Biochemist: Which surface of the target, mannose-1-phosphate guanylyltransferase 1, does this 86-residue minibinder cover?

The target reads: MELPYRVEKPWGYELVWARTDRYVGKIIHIEPGHLLSLQYHNQKDETIFVLRGEIIFRIKEGEKLVERRMREGESCHIPPLTVHQMEAVSSADLLEASTPELDDVVRLEDRYGRV

The starting binder reads: QLTEEEEIEEIRRMIEEVIPESISRRERRQLLEMFVSLVRQASAEERRSLKRELRELRRNPGRVAGLSAAEFERRIMLALLGRAAQ

Computed backbone of the complex, before any changes:
């Protein structure tokens, strides 16, 4: 598929702007008030960065799903097998850098019925 | 009285016992490797929650009969987290 390309989602879209057999770069656009799935990845190793807007980011640390507010300029590493969820406080744009496993997602809970 | 490693091996055997036959040998191996890693990182409460569900599935194997590897994975992971399937 020719780059860049867009993937529509119930909460916004993803724009894949880099893709090789070693890494993927995406912009994730989230409309305000949308809650992304509670999910993890088996192999995908990623870091997200808030380019614009503000999110509530939930990530499992030990026994707890820890919640924090992330604003422009903040990043978070999401290792494989790490349960996480994002919710847009405002219209938000995130950058994602990851390993290349694009279809590697296990959705545990999803407001949009994709489980 | 079980050591941590003995408990993890116990849980591994419990998961293996309930994996439906519809899931291929290769997928079974991959699932078991992944779950052992997750269980090792899990809390005592999470391990207890998973064991409870695994005992139920052993008694009622029809509850997972015919599930794909992905569906089974989701079911077990929710049990580990103490969350109900939706």

Structural biologist: It covers a patch of strands and loops, where the target's Tyr40, Leu81 and Leu108 offer nonpolar surface alongside polar Asn42 and charged Lys60, Glu63 and Glu109. Every structure and binding outcome here is computed rather than measured.

Biochemist: Each trial builds on the incumbent, the best design so far. Tell me whether S43K/Q86H gains or loses affinity.

Structural biologist: It is predicted to lose affinity. The binder's loop residue Ser43 rests against target Glu63, while its Gln86 has no lasting partner. Lysine might seem to suit a glutamate, but the variant cannot be placed reliably, so contacts don't explain the loss.

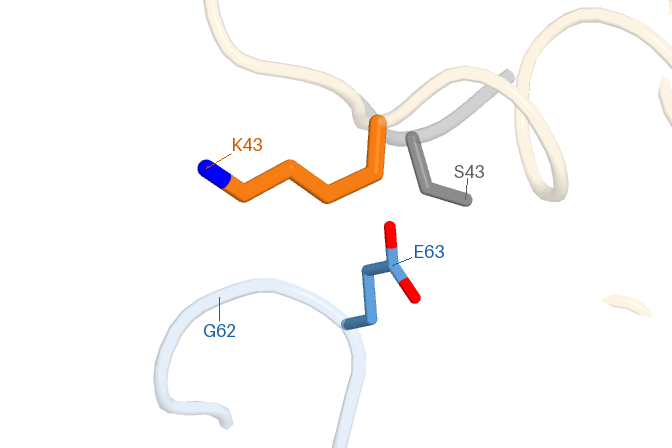
S43K beside target Gly62 and Glu63, with the old side chain gray, the new one orange and target residues blue. In every panel, a dashed line is a polar contact in that particular model; a bond that most other predictions lack is treated as absent in the text.

Biochemist: Would you keep S43A/R83Q or drop it?

Structural biologist: Drop it; predicted binding suffers. The binder's loop residue Arg83 lies against target Leu38 and forms a salt bridge with Glu109. Glutamine removes that charge, and alanine removes Ser43's hydroxyl. Either could matter, and the new arrangement is uncertain.

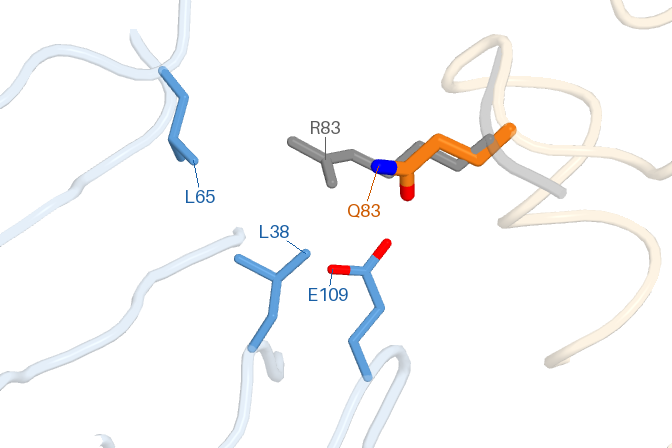
R83Q, laid onto the earlier design's pose, near target Leu38, Leu65 and Glu109.

Biochemist: What is the expected effect of E73Q?

Structural biologist: It is expected to diminish binding. Glu73, on the binder's fourth helix, hydrogen-bonds to target Tyr40 and Asn42. A neutral amide may hold those partners less well in this particular design, though no dependable structure confirms that.

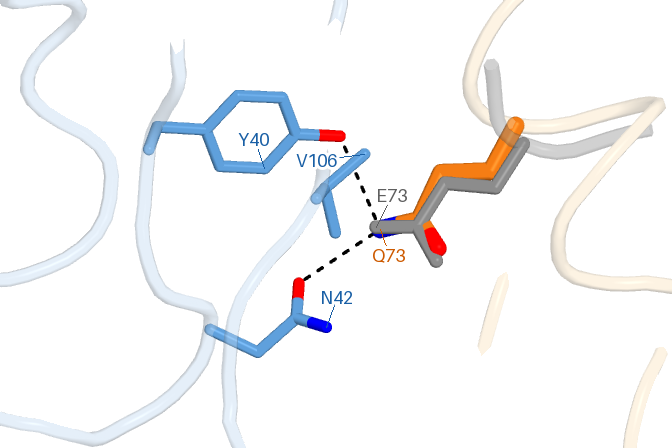
E73Q near target Tyr40, Asn42 and Val106.

Biochemist: Say we put S37V/M77Y into the binder. Gain, loss, or no real change?

Structural biologist: A predicted loss. Ser37, on the binder's second helix, only grazes target Leu81, whereas Met77, on the fourth, nestles against target Tyr40 and Leu108. A rigid ring may fit worse than flexible methionine, but the variant's placement is unclear and neither change is isolated.

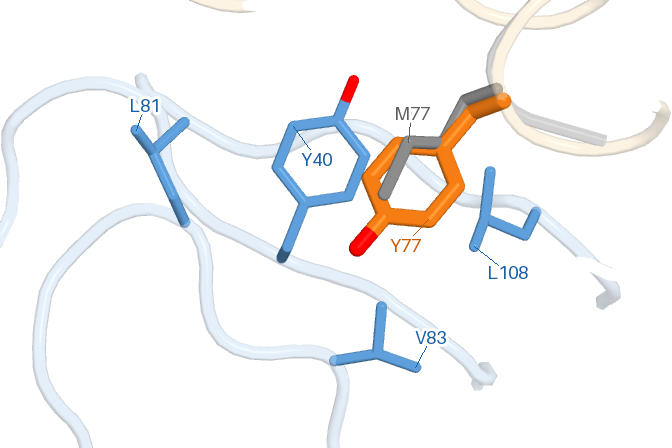
M77Y near target Tyr40, Leu81, Val83 and Leu108.

Biochemist: What happens to binding with E46D/L81I?

Structural biologist: It is predicted to stay about level, so the incumbent stands. On the binder's third helix, Asp46 preserves glutamate's salt bridge to target Lys60. On the fourth, Ile81 keeps leucine's contact with Lys60 and adds target Val83. Binder Met34 also reaches target Tyr40, yet the extra packing brings no clear benefit.

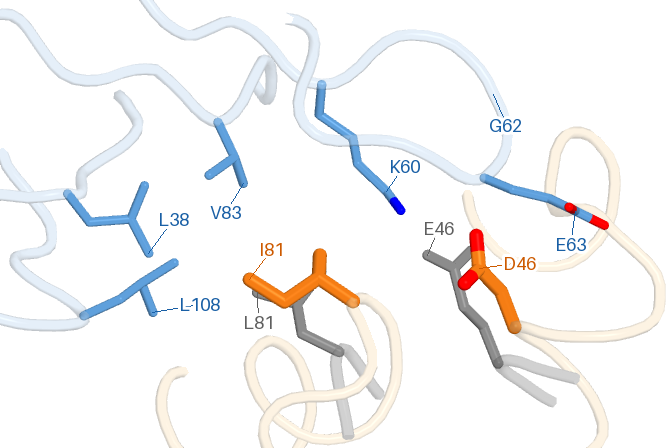
L81I and E46D with target residues including Lys60, Glu63 and Val83.

Biochemist: Does L78Y gain or lose affinity?

Structural biologist: It loses predicted affinity. Leu78, on the binder's fourth helix, meets target Leu108, a natural hydrophobic pairing. Tyrosine may be too large or polar there, although its contacts cannot be assigned.

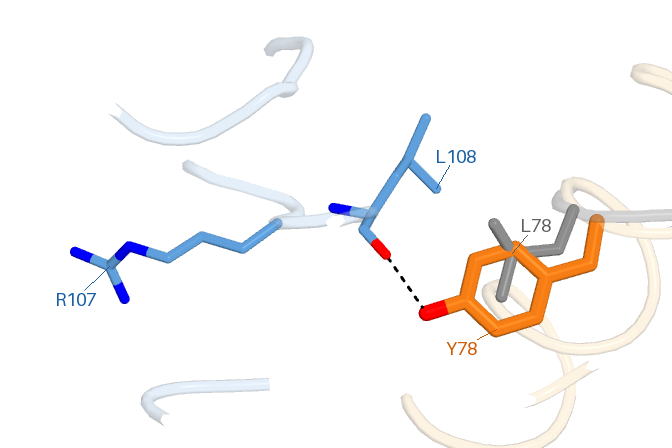
L78Y near target Arg107 and Leu108.

Biochemist: Keep or drop E46Q/E73R?

Structural biologist: Drop it; modelled binding weakens. The binder gives up two acids: Glu46, which pairs with target Lys60, and Glu73, which bonds to target Tyr40 and Asn42. The lost charge pair or arginine's bulk could be responsible; no trustworthy pose emerges.

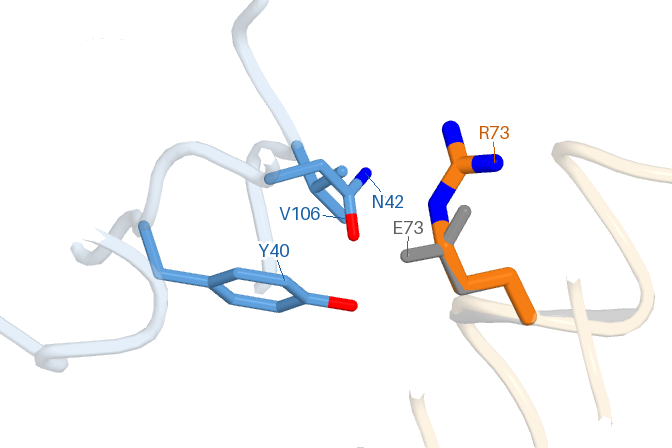
E73R, laid onto the earlier design's pose, near target Tyr40, Asn42 and Val106.

Biochemist: What should I expect from A70H?

Structural biologist: It is expected to enhance binding. Ala70, on the binder's fourth helix, makes no consistent contact, while histidine reaches Val106 on a target strand. The larger side chain probably helps by covering surface that alanine cannot. This variant becomes the incumbent.

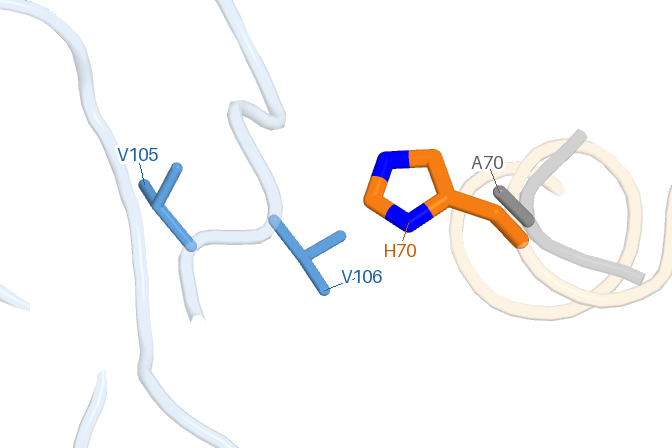
A70H near target Val105 and Val106.

Biochemist: Suppose we add E33R/M77Q. Gain, loss, or neither?

Structural biologist: A large computed loss. Glu33, on the binder's second helix, has no regular target partner, so suspicion falls on placing a polar amide where Met77 meets target Tyr40 and Leu108. That remains an inference, with the changes paired and the geometry unresolved.

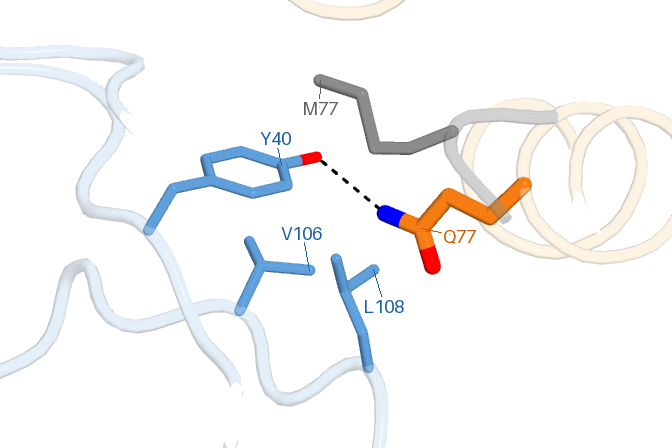
M77Q near target Tyr40, Val106 and Leu108.

Biochemist: What happens with H70N/E73Q?

Structural biologist: Predicted binding goes down. The changes alter binder His70, which touches target Val106, and binder Glu73, which bonds to target Tyr40 and Asn42 while leaning on the tyrosine. Both new amides can form hydrogen bonds, but the model is too uncertain to show whether they do.

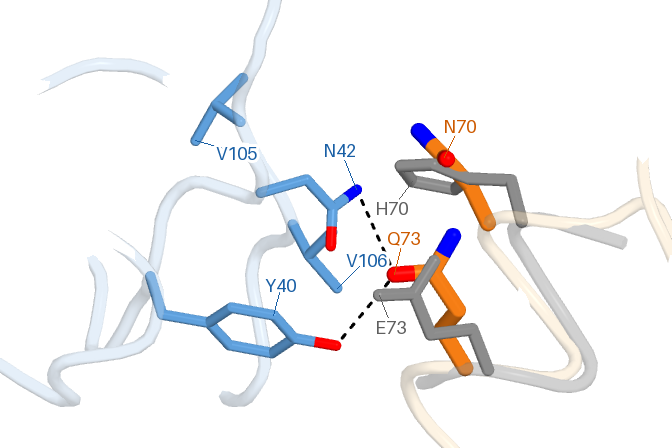
E73Q and H70N near target Tyr40, Asn42, Val105 and Val106.

Biochemist: Tell me whether H70M/M77Q gains or loses affinity.

Structural biologist: It is predicted to lose a great deal. The binder residues facing target Val106, Tyr40 and Leu108 are altered, and no reliable complex results. Both trials containing M77Q fare badly, which suggests that position needs nonpolar packing, though neither tests it alone.

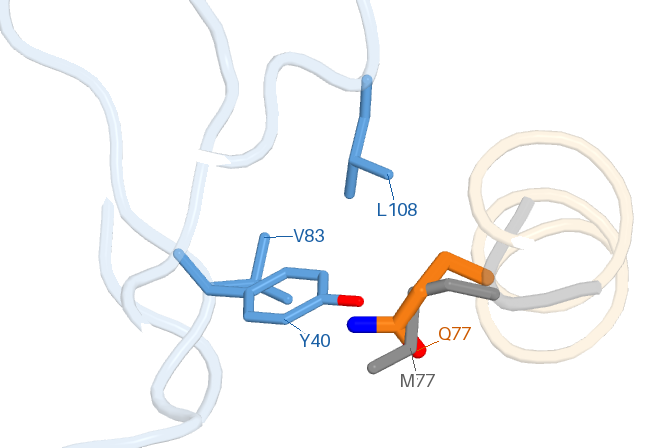
M77Q near target Tyr40, Val83 and Leu108.

Biochemist: Would you keep M34I/S37K or drop it?

Structural biologist: Keep it; predicted binding improves greatly. On the binder's second helix, Met34 lies against target Leu81, whereas Ile34 meets target Asn42. Binder Lys37 now covers that leucine, presumably with its hydrocarbon stem, where serine has no stable contact.

Nearby, binder Leu38 gains contact with target Tyr40, and binder Gln41 hydrogen-bonds to the backbone of target Leu81. The whole helix seems better seated, though neither change can take sole credit. Both join His70 in the incumbent.

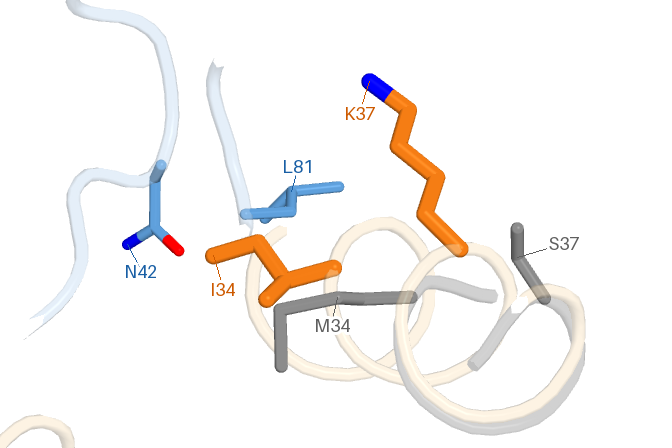
M34I and S37K near target Asn42 and Leu81.

Biochemist: What is the expected effect of Q41S/R83H?

Structural biologist: It is expected to diminish binding sharply. Binder Ser41 loses glutamine's bond to the backbone of target Leu81. Binder His83 merely brushes target Glu109, without arginine's salt bridge or its contact with target Leu38. Both replacements appear too short, and histidine is mostly uncharged. Binder Glu73 also stops packing against target Tyr40.

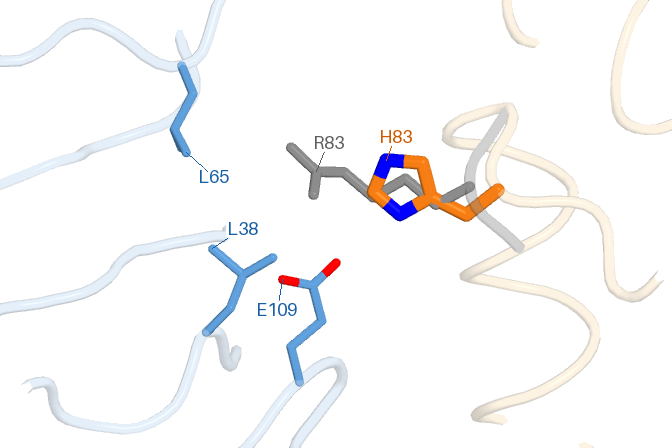
R83H near target Leu38, Leu65 and Glu109.

Biochemist: Say we introduce Q41R/E46R. Gain, loss, or no real change?

Structural biologist: A heavy predicted loss. Binder Arg41 touches target Leu81 but lacks the backbone hydrogen bond. Binder Arg46 forfeits the salt bridge to target Lys60, which it may repel, and only skims target Glu63. Packing between binder Glu73 and target Tyr40 disappears here too.

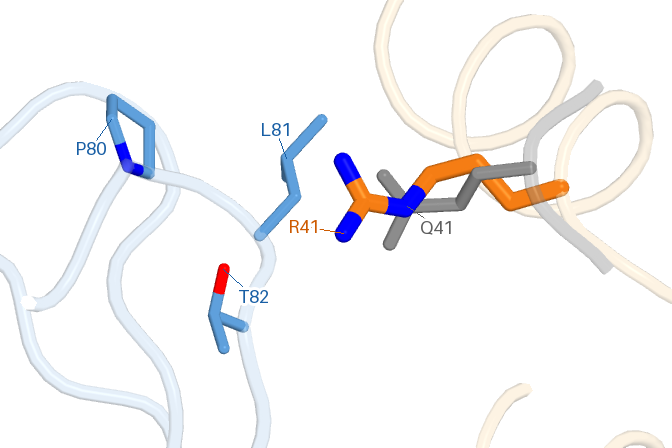
Q41R near target Pro80, Leu81 and Thr82.

Biochemist: What happens to binding with K37I/R74V?

Structural biologist: It is predicted to fall steeply. Binder Ile37 retains lysine's contact with target Leu81. Arg74, on the binder's fourth helix, bonds to the backbone of target Arg107 and Leu108 and lies along Leu108 and Val115. Valine scarcely reaches that strand, and its side chain cannot hydrogen-bond, making it the likelier cause. Binder Glu46 also loses its packing against target Glu63.

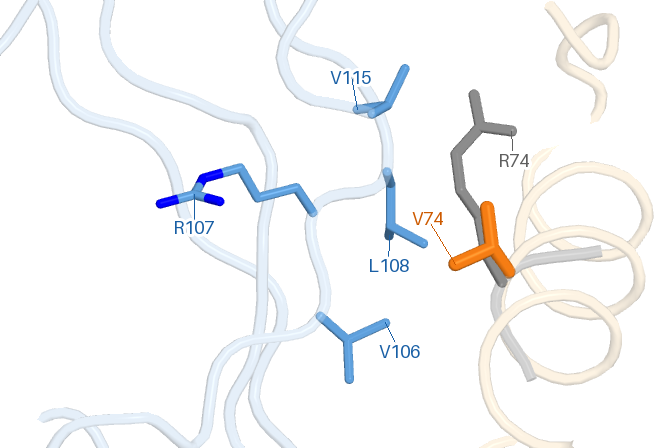
R74V near target Val106, Arg107, Leu108 and Val115.

Biochemist: On the present incumbent, does H70N/E73Q gain or lose affinity?

Structural biologist: It gains predicted affinity and becomes the incumbent. Binder Asn70 trades histidine's contact with target Val106 for a hydrogen bond to the backbone of Val105. Binder Gln73 keeps the bonds to target Tyr40 and Asn42, while its packing shifts from Tyr40 to Val106.

The same pair ranks worse without M34I/S37K, so its value depends on the background. Perhaps the altered second helix steadies the binder enough for these amides to find their partners.

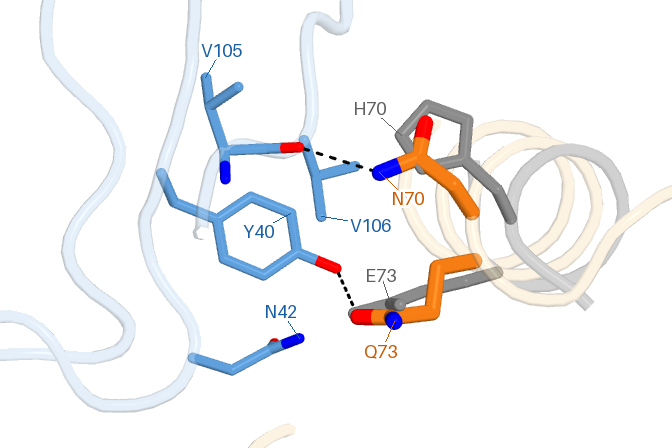
E73Q and H70N near target Tyr40, Asn42, Val105 and Val106.

Biochemist: Would you keep or drop M77I?

Structural biologist: Drop it; predicted binding suffers severely. Isoleucine is also nonpolar, so hydrophobicity alone seems insufficient against target Tyr40 and Leu108. The site probably favors methionine's long, unbranched shape, although the variant yields no convincing structure.

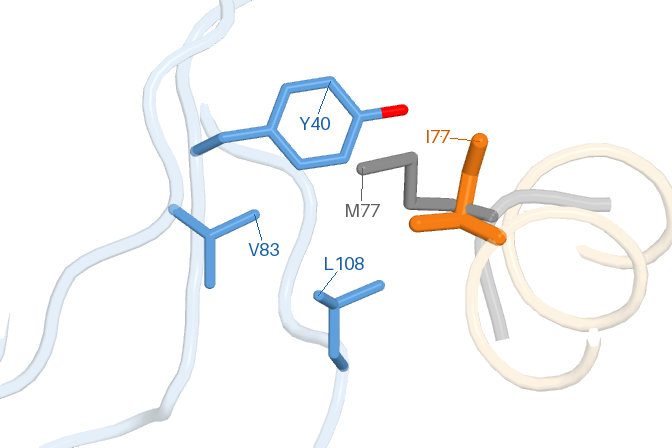
M77I near target Tyr40, Val83 and Leu108.

Biochemist: Which design ranks best overall?

Structural biologist: The one carrying M34I/S37K/A70N/E73Q, which ranks far above the start and has a confidently predicted interface.

Its sequence is: QLTEEEEIEEIRRMIEEVIPESISRRERRQLLEIFVKLVRQASAEERRSLKRELRELRRNPGRVAGLSANEFQRRIMLALLGRAAQ

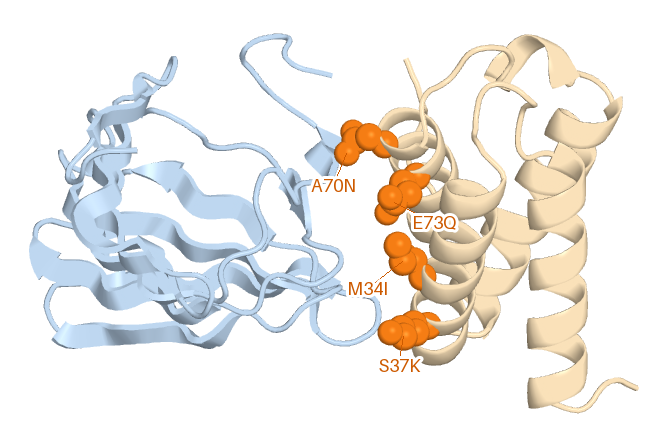
The whole final complex, with the target pale blue, the binder pale orange and side chains that differ from the start as orange spheres.

Biochemist: What does this target want from a binder?

Structural biologist: The predictions favor a nonpolar center, with flexible binder Met77 against target Tyr40 and Leu108, and binder Leu78 also on Leu108. Around it, they favor an acid at binder position 46 for target Lys60, and arginines at binder positions 74 and 83 for the target's strand backbone and Glu109, respectively. Support for those charges comes from paired changes.

On the binder's second helix, they favor Ile34 and Lys37 together, with Leu38 packing and Gln41 reaching the target backbone. With that helix in place, amides at binder positions 70 and 73 are preferred as a pair. They argue against a ring, branch or amide at 77, tyrosine at 78, shortening the long polar side chains or reversing the charge at 46, and against assuming that a change behaves alike in every background.